The target is a helix-turn-helix transcriptional regulator from Clostridium.

Target sequence: MFSNLKTLRIDNSISVDQMKDLLGLKTKAAYYKKESGSVKFTLHEAKKISDFFKLSIEQIFFDSHVPNKNYNTII

Starting nanobody, numbered sequentially along the chain: QVQLQESGGGLVQTGGSLRLSCKASGRTLRPIAMAWSRQAPGKQREFVASIGWILGQTYYSGSVKGRFTVSRDNAKETVYLQMNDLKPEDSAVYYCAARVHVFSGGRIVRALYWGRGTQVTVSS

Predicted structure:
């Protein structure tokens, strides 16, 4: 469930083949399993994606449906 | 916030050439794509050409294909429109547009920005 990653890939017209090749994966299915969250990315894979899109790992992989700042009593 | 500034418009004779530029400034995220549209008096704004930011893929309307070329310089954050073999029907205000990613609550959303436009007039 890496929604930001999927949006970045689709909106920039980047194929799954290009993503597979970027990460050195053998199959498109291997990439889809990682993008869906069924299989974990390695740190090296996350860095390659971060460098490719020129966005932080946090921006790409750590999307939040609600960044609840009401926990400010926590901060 | 993205601000777009077009330049390079003017008066040119039929068969002539112009090169338009659009410089992006004030942005916090990379564009997805940049595009040119145009609007002639009494007509709706129409798509002219676009270029993807990462892969550089280009698209053209049928009316300009083969005559116009869109290109980009990512280091200068500038897109260009080379217009060759200009015709009176190409006379219009040409607008630059940028589609960008913006973060909202940790999610990527899309935003569209327009420039103020530059006049191109092609005389007979």
């Amino acid at each position: 469930m890496f929604s930001n990653l999927k949006t970045l890939r689709i909106d920039n017209s980047i194929s799954v083949d290009q993503m597979k090749d970027l990460l050195g994966l053998k199959t498109k299915a291997a990439y889809y399993k990682k993008e869906s969250g069924s299989v974990k990315f390695t740190l090296h894979e996350a860095k390659k994606i971060s460098d490719f899109f020129k966005l932080s790992i946090e921006q790409i992989f750590f999307d939040s449906h609600v960044p609840n700042k009401n926990y400010n009593t926590i901060i | 916030q993205v601000q777009l500034q077009e330049s390079g418009g003017g008066l040119v004779q039929t068969g002539g050439s112009l090169r338009l530029s659009c410089k992006a400034s004030g942005r916090t995220l990379r564009p997805i794509a940049m595009a040119w549209s145009r609007q002639a008096p009494g007509k709706q704004r129409e798509f002219v050409a676009s270029i993807g930011w990462i892969l550089g893929q280009t698209y053209y309307s049928g009316s300009v294909k083969g005559r116009f070329t869109v290109s980009r310089d990512n280091a200068k954050e500038t897109v260009y429109l080379q217009m060759n073999d200009l015709k009176p029907e190409d006379s219009a205000v040409y607008y630059c547009a940028a589609r960008v990613h913006v973060f909202s609550g940790g999610r990527i959303v899309r935003a569209l920005y327009w420039g103020r436009g530059t006049q191109v007039t092609v005389s007979s």

All structures and binding effects here are computed estimates, which only experiments could confirm.

## Design 1: I108→R

Binder I108, in CDR3, lies against target N4, T7 and L8, and its backbone hydrogen-bonds to N4. With arginine here, the nanobody is predicted to bind far more weakly. No reliable pose emerges, but a long, charged side chain is probably a poor substitute for compact hydrophobic packing on this helix.

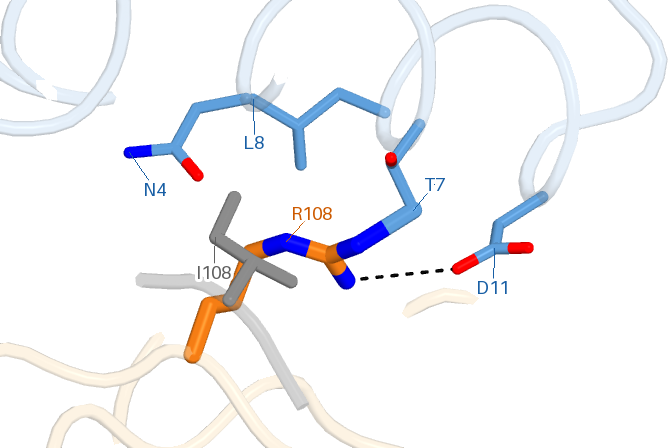
I108→R beside target N4, T7, L8 and D11, with the old side chain gray, the new one orange and target residues blue. Here and below, any dashes link polar atoms that lie close in one sampled model; the description keeps to bonds found in a majority of the models.

## Design 2: L55→P

The binder's L55, in CDR2, rests on target I14. Proline is computed to be highly unfavorable, and the complex cannot be modelled with confidence. Its ring may both fall short of I14 and distort the loop's backbone.

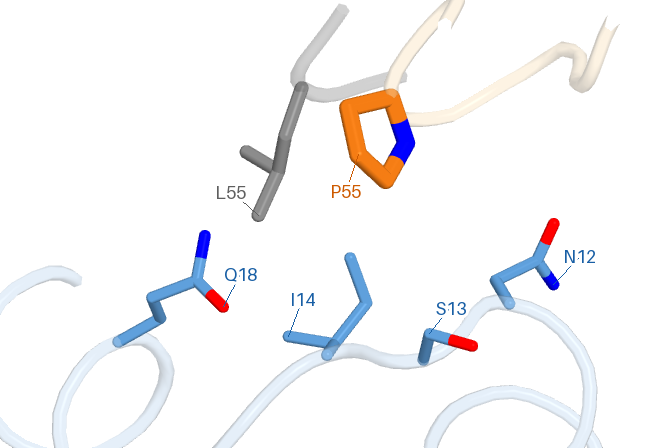
L55→P near target N12, S13, I14 and Q18.

## Design 3: P31→I

Binder P31 sits in CDR1 with no consistent target contact. The modelled interaction gets stronger with isoleucine, making this the best design so far. I31 only grazes target N12, and binder R30 loses its contact with target K54. These contacts do not explain the gain, though removing proline may let the loop settle differently.

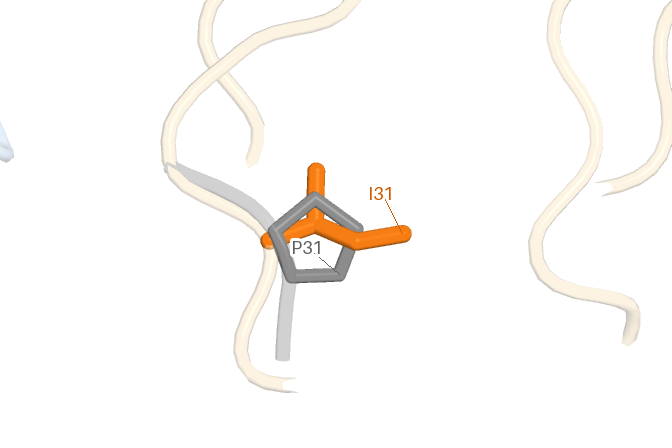
P31→I, with no target residue close enough to be drawn.

## Design 4: L112→V

Binder L112, late in CDR3, makes no lasting contact with the target. Shortening it to valine leaves predicted binding about the same, and the mutation is not kept. V112 is also clear of the target, which likely explains the indifference.

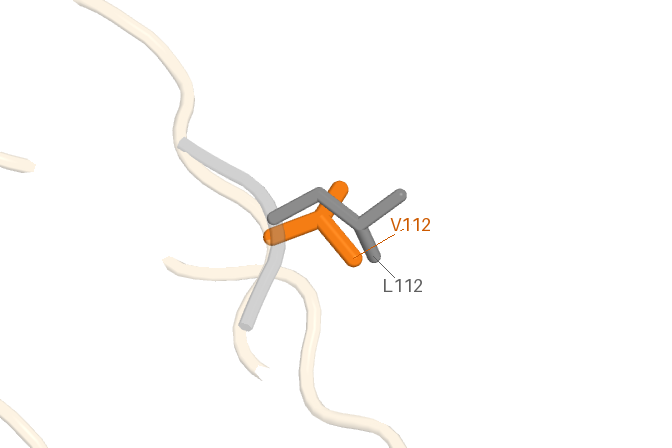
L112→V, with no target residue within drawing range.

## Design 5: L55→Y

This mutation puts an aromatic ring in place of the binder leucine that covers target I14. It is expected to hurt badly. Y55 still meets I14 and also packs against and hydrogen-bonds to target Q18, while binder R30 picks up target F53 and binder H101 picks up T7. However, the neighboring binder I54 loses I14 and F53. The ring may dislodge CDR2 from this hydrophobic patch at a cost the new contacts cannot repay.

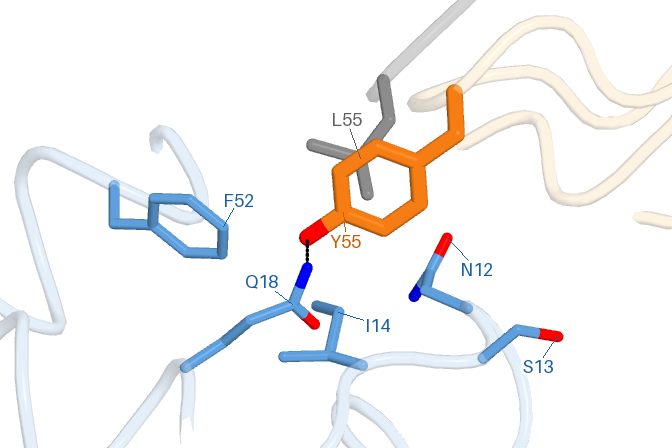
L55→Y among target N12, S13, I14, Q18 and F52.

## Design 6: I54→V

In the best design so far, binder I54 in CDR2 touches target N12, I14 and F53. The valine variant is predicted to bind more weakly. V54 retains only N12, although binder H101 gains a contact with target T7. Valine is just one carbon smaller, but that length seems necessary to reach the hydrophobic residues.

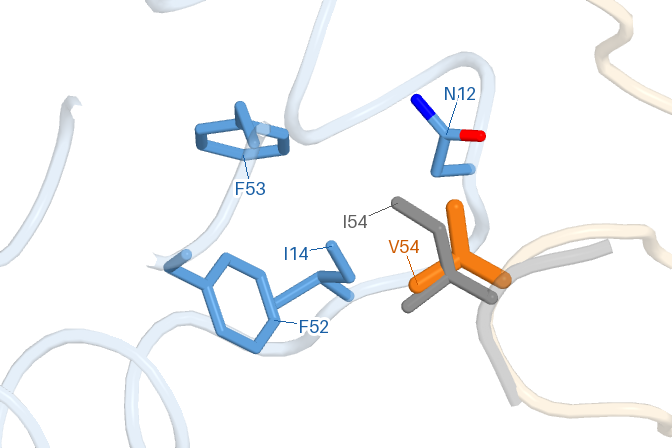
I54→V facing target N12, I14, F52 and F53.

## Design 7: L55→H

Histidine replaces the binder's L55, the CDR2 partner of target I14. The modelled interaction becomes much weaker. H55 merely brushes target N12, S13, I14 and Q18, and binder I54 loses I14 as well. A flat, polar ring probably covers this aliphatic surface less well than leucine does.

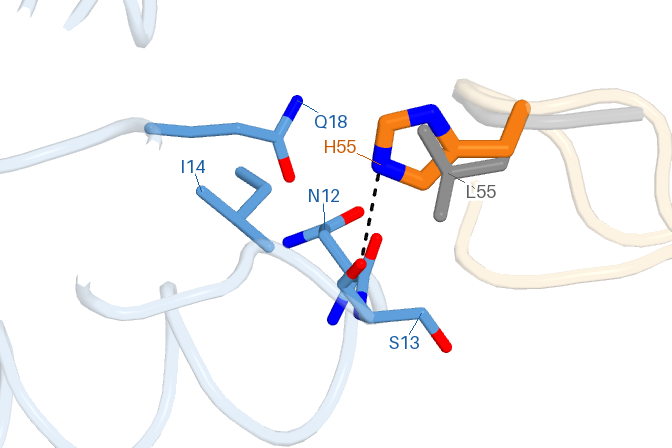
L55→H near target N12, S13, I14 and Q18, with the old binder laid onto the new pose.

## Design 8: R30→T/R107→S/I108→W

Before these mutations, binder R30 packs against target L55, binder R107 lightly touches N4 and D63, and binder I108 holds N4, T7 and L8. Together they are computed to be strongly unfavorable.

The pose shifts. W108 now lies on target Q59 and H65, with backbone hydrogen bonds to S64 and V66. T30 only skims target L55, and S107 skims S64 and V66. Binder A35 and R99 reach the target's C-terminal tail, but binder G106 loses its hydrogen bond to N4 and binder R110 stops packing on D11. Tryptophan may be too bulky for the original site, though its effect cannot be separated from the other mutations.

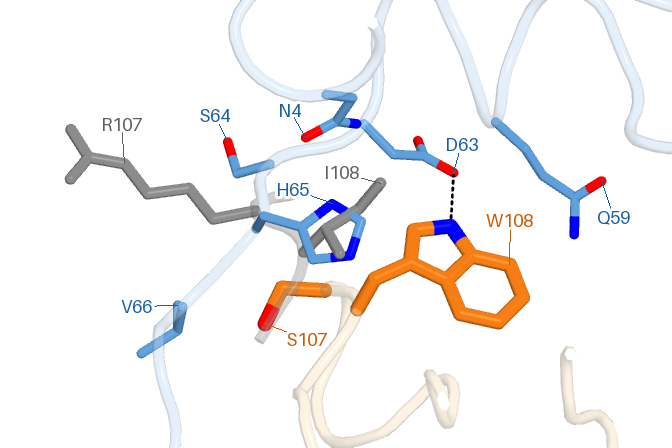
I108→W and R107→S with target N4, Q59 and D63 through V66, the old binder laid onto the new pose.

## Design 9: F103→L

Binder F103, in CDR3, sits against target L55 and Q59. Leucine is expected to help, and this becomes the best design so far, carrying I31 and L103. The new side chain has only slight contact with Q59. Meanwhile binder L29 settles on target L55 and binder R30 regains target K54, although binder I54 loses I14. The smaller side chain may give CDR1 room to approach.

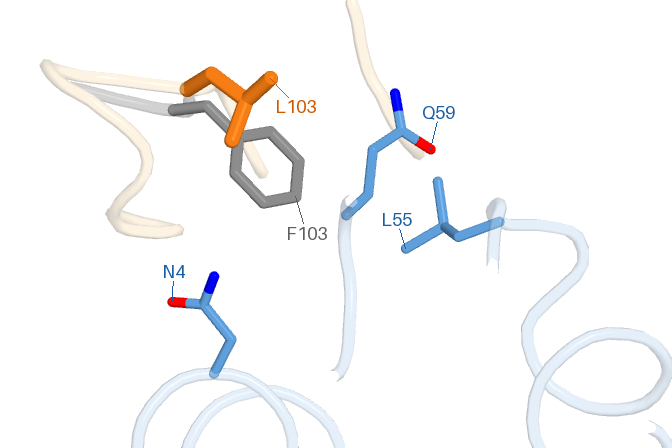
F103→L beside target N4, L55 and Q59.

## Design 10: L55→R

Here the binder leucine on target I14 becomes a long, positively charged residue. Predicted binding is far weaker. R55 packs along target S13 and I14 and hydrogen-bonds to the S13 backbone. As with tyrosine, an added hydrogen bond apparently cannot replace leucine's compact, nonpolar fit.

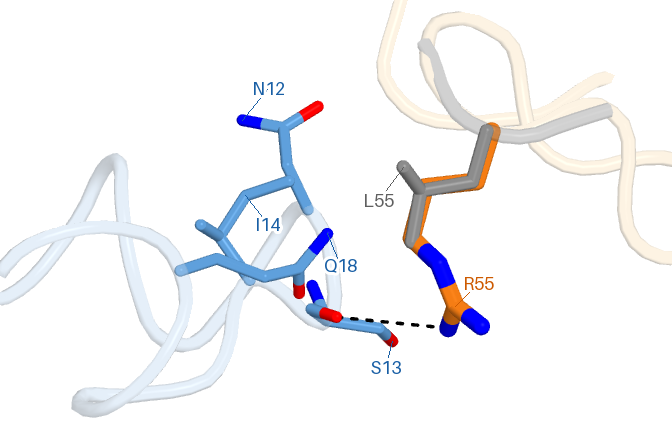
L55→R near target N12, S13, I14 and Q18.

## Design 11: A111→R

Binder A111 is a CDR3 residue with no regular target partner. Arginine is computed to be roughly neutral, so alanine stays. R111 finds no partner either, suggesting that its extra bulk and charge remain outside the interface.

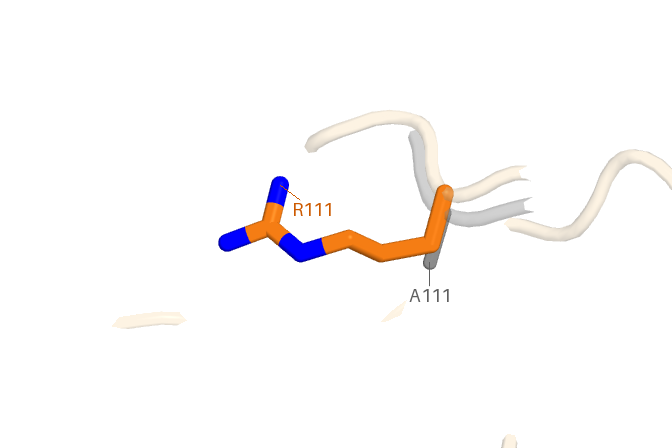
A111→R, with no target residue near enough to show.

## Design 12: I31→T/L55→A/L103→G

All these binder side chains shrink: I31 grazes target N12, L55 covers I14, and L103 lightly touches Q59. The variant is predicted to bind much more weakly and yields no dependable pose. Removing hydrophobic surface from every CDR at once is a plausible cause. Earlier results make position 55 a suspect, but it is not isolated here.

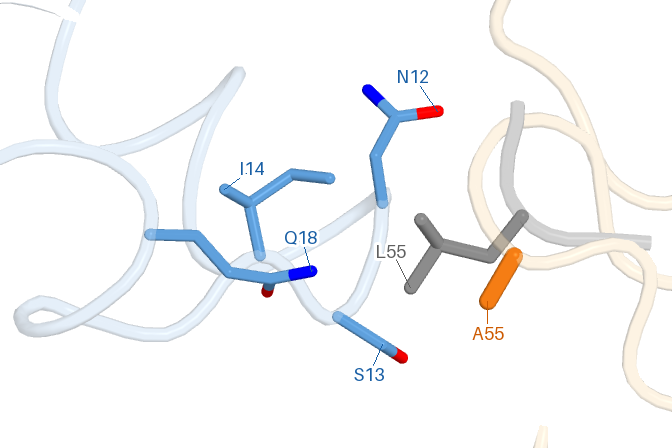
L55→A near target N12, S13, I14 and Q18, with the variant laid onto the earlier design's pose.

## Design 13: G105→D/G106→E/R107→S

In this stretch of CDR3, binder G105 skims target S64, the G106 backbone hydrogen-bonds to N4, and R107 brushes N4. The combination is expected to hurt severely, and the binder cannot be placed reliably. The turn may need the flexibility of glycine, or the added negative charge may be unwelcome near target D63.

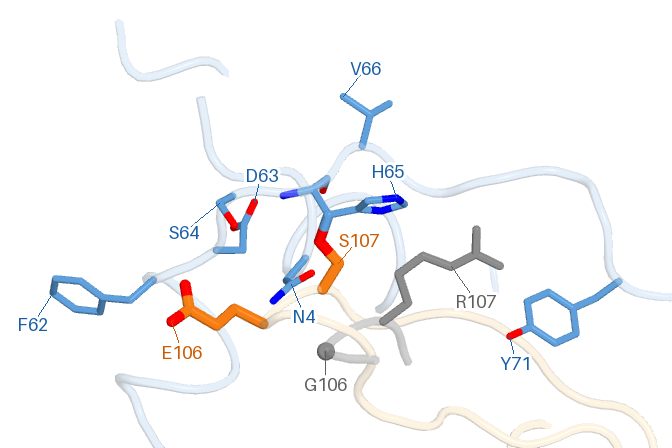
G106→E and R107→S with target N4, F62 through V66, and Y71.

## Design 14: L29→F/I54→P/L103→F

Binder L29 currently contacts target L55, binder I54 contacts N12 and F53, and binder L103 just reaches Q59. With the mutations, the modelled interaction gets far weaker, leaving no trustworthy pose. Shortening I54 was already unfavorable, and so was phenylalanine relative to leucine at 103, so both may contribute. The share due to F29 is unknown.

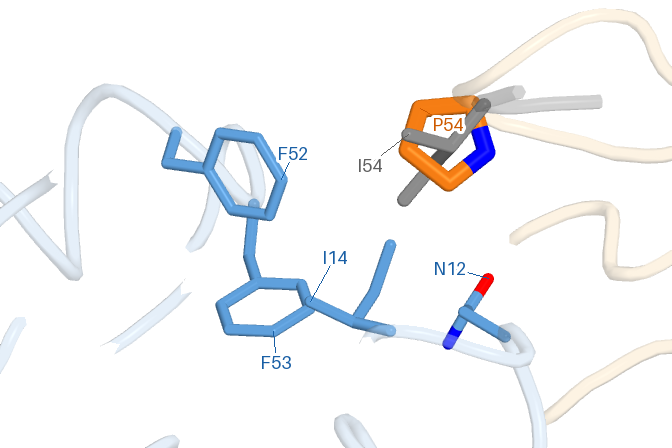
I54→P facing target N12, I14, F52 and F53.

## Design 15: L55→Y

Tyrosine again replaces the binder leucine on target I14, this time with L103 present. It is computed to be very unfavorable. Y55 keeps I14 and hydrogen-bonds to target Q18, and binder R30 trades target K54 for a hydrogen bond to the F53 backbone. Binder I54 loses F53, as it did in design 5, which supports the idea that the ring disturbs its neighbor's packing.

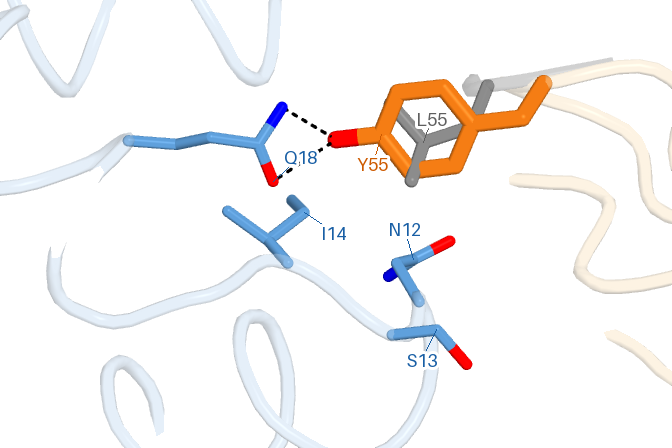
L55→Y beside target N12, S13, I14 and Q18.

## Design 16: A33→S/G52→L/L112→E

Binder A33 in CDR1, G52 in CDR2 and L112 in CDR3 all lack persistent target contacts. The mutated nanobody is predicted to bind more tightly and becomes the best design so far, with all three mutations carried forward. L52 grazes target S13, while S33 and E112 stay clear of the target. The contacts explain little. Better support for the loops is possible, but no single mutation can be credited.

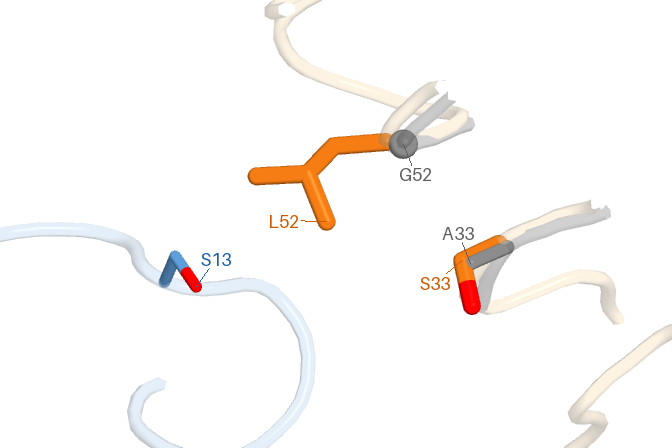
G52→L and A33→S, with target S13.

## Design 17: L52→D/I108→P/R110→D

Binder L52 brushes target S13, binder I108 packs on N4 and L8 with a backbone hydrogen bond to N4, and binder R110 forms a salt bridge with D11. Changing them together is expected to hurt greatly, and no convincing pose is found. Proline lacks a backbone NH for hydrogen bonding, and aspartate at 110 would likely repel D11. Either could contribute, as could the new charge at 52.

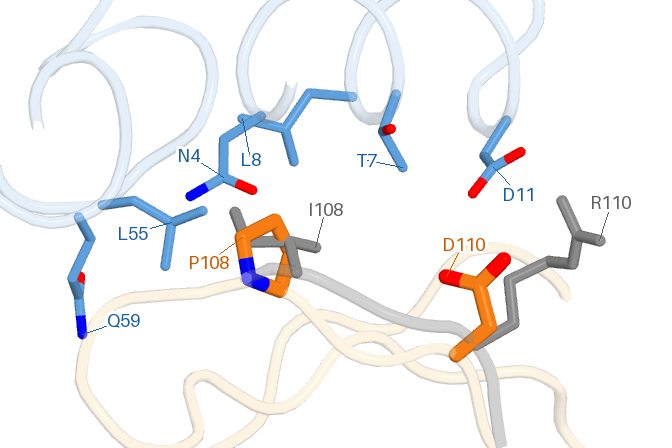
I108→P and R110→D with target N4, T7, L8, D11, L55 and Q59, the variant laid onto the earlier design's pose.

## Design 18: L52→G/L55→I/L103→F

Binder L52, lightly touching target S13, and L103, now packed on Q59, return to their starting residues, while binder L55 on I14 becomes its isomer. The modelled interaction gets weaker, so none of this is kept.

G52 has no stable contact, I55 keeps target I14, and F103 covers target L55 and Q59. Binder I54 regains I14, and binder Q57 hydrogen-bonds to target S13. These added contacts do not account for the decline. Undoing mutations from earlier gains may explain it, which leaves the effect of I55 itself unresolved.

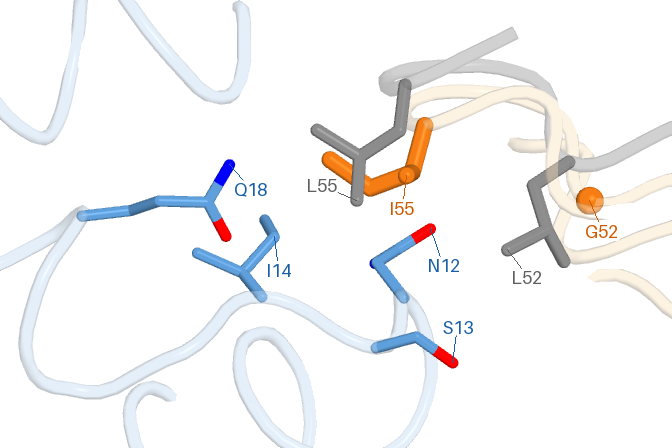
L55→I and L52→G near target N12, S13, I14 and Q18.

## The best design overall

Design 16 is the best overall, carrying P31→I/A33→S/G52→L/F103→L/L112→E. It is predicted to bind far more tightly than the starting nanobody, with a confidently modelled interface.

Final sequence: QVQLQESGGGLVQTGGSLRLSCKASGRTLRIISMAWSRQAPGKQREFVASILWILGQTYYSGSVKGRFTVSRDNAKETVYLQMNDLKPEDSAVYYCAARVHVLSGGRIVRAEYWGRGTQVTVSS

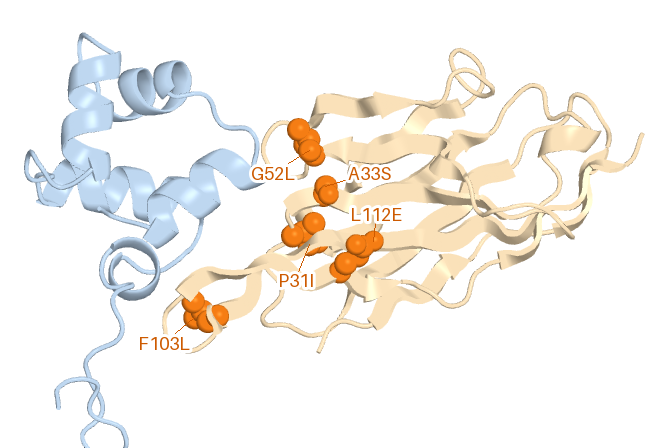
The final complex, with the target pale blue, the binder pale orange and side chains that differ from the start as orange spheres.

## What this target wants

The predictions favor compact aliphatic side chains on the target's hydrophobic patches. Binder I54 meets target N12, F52 and F53, where valine seems too short. Binder L55 covers target I14, and proline, tyrosine, histidine and arginine are each computed to be much worse, even when they add a hydrogen bond. Binder I108 lies on target N4 and L8, where arginine is strongly disfavored; tryptophan and proline appear only in unfavorable combinations.

Polar contacts center on target D11 and N4. D11 receives a hydrogen bond from binder H101 and a salt bridge from binder R110, with binder I32 packed alongside. N4 hydrogen-bonds to the backbones of binder G106 and I108. The predictions favor leaving this arrangement intact and avoiding acidic residues at 105, 106 and 110, although those were tested only in groups.

The predicted gains lie at the margins: isoleucine over proline at binder 31, leucine over phenylalanine at 103 beside target Q59, and S33/L52/E112 as a set. Binder positions 111 and 112 tolerate the substitutions tried. Overall, the predictions favor adjusting these surroundings while preserving the aliphatic contacts and the pairing with D11.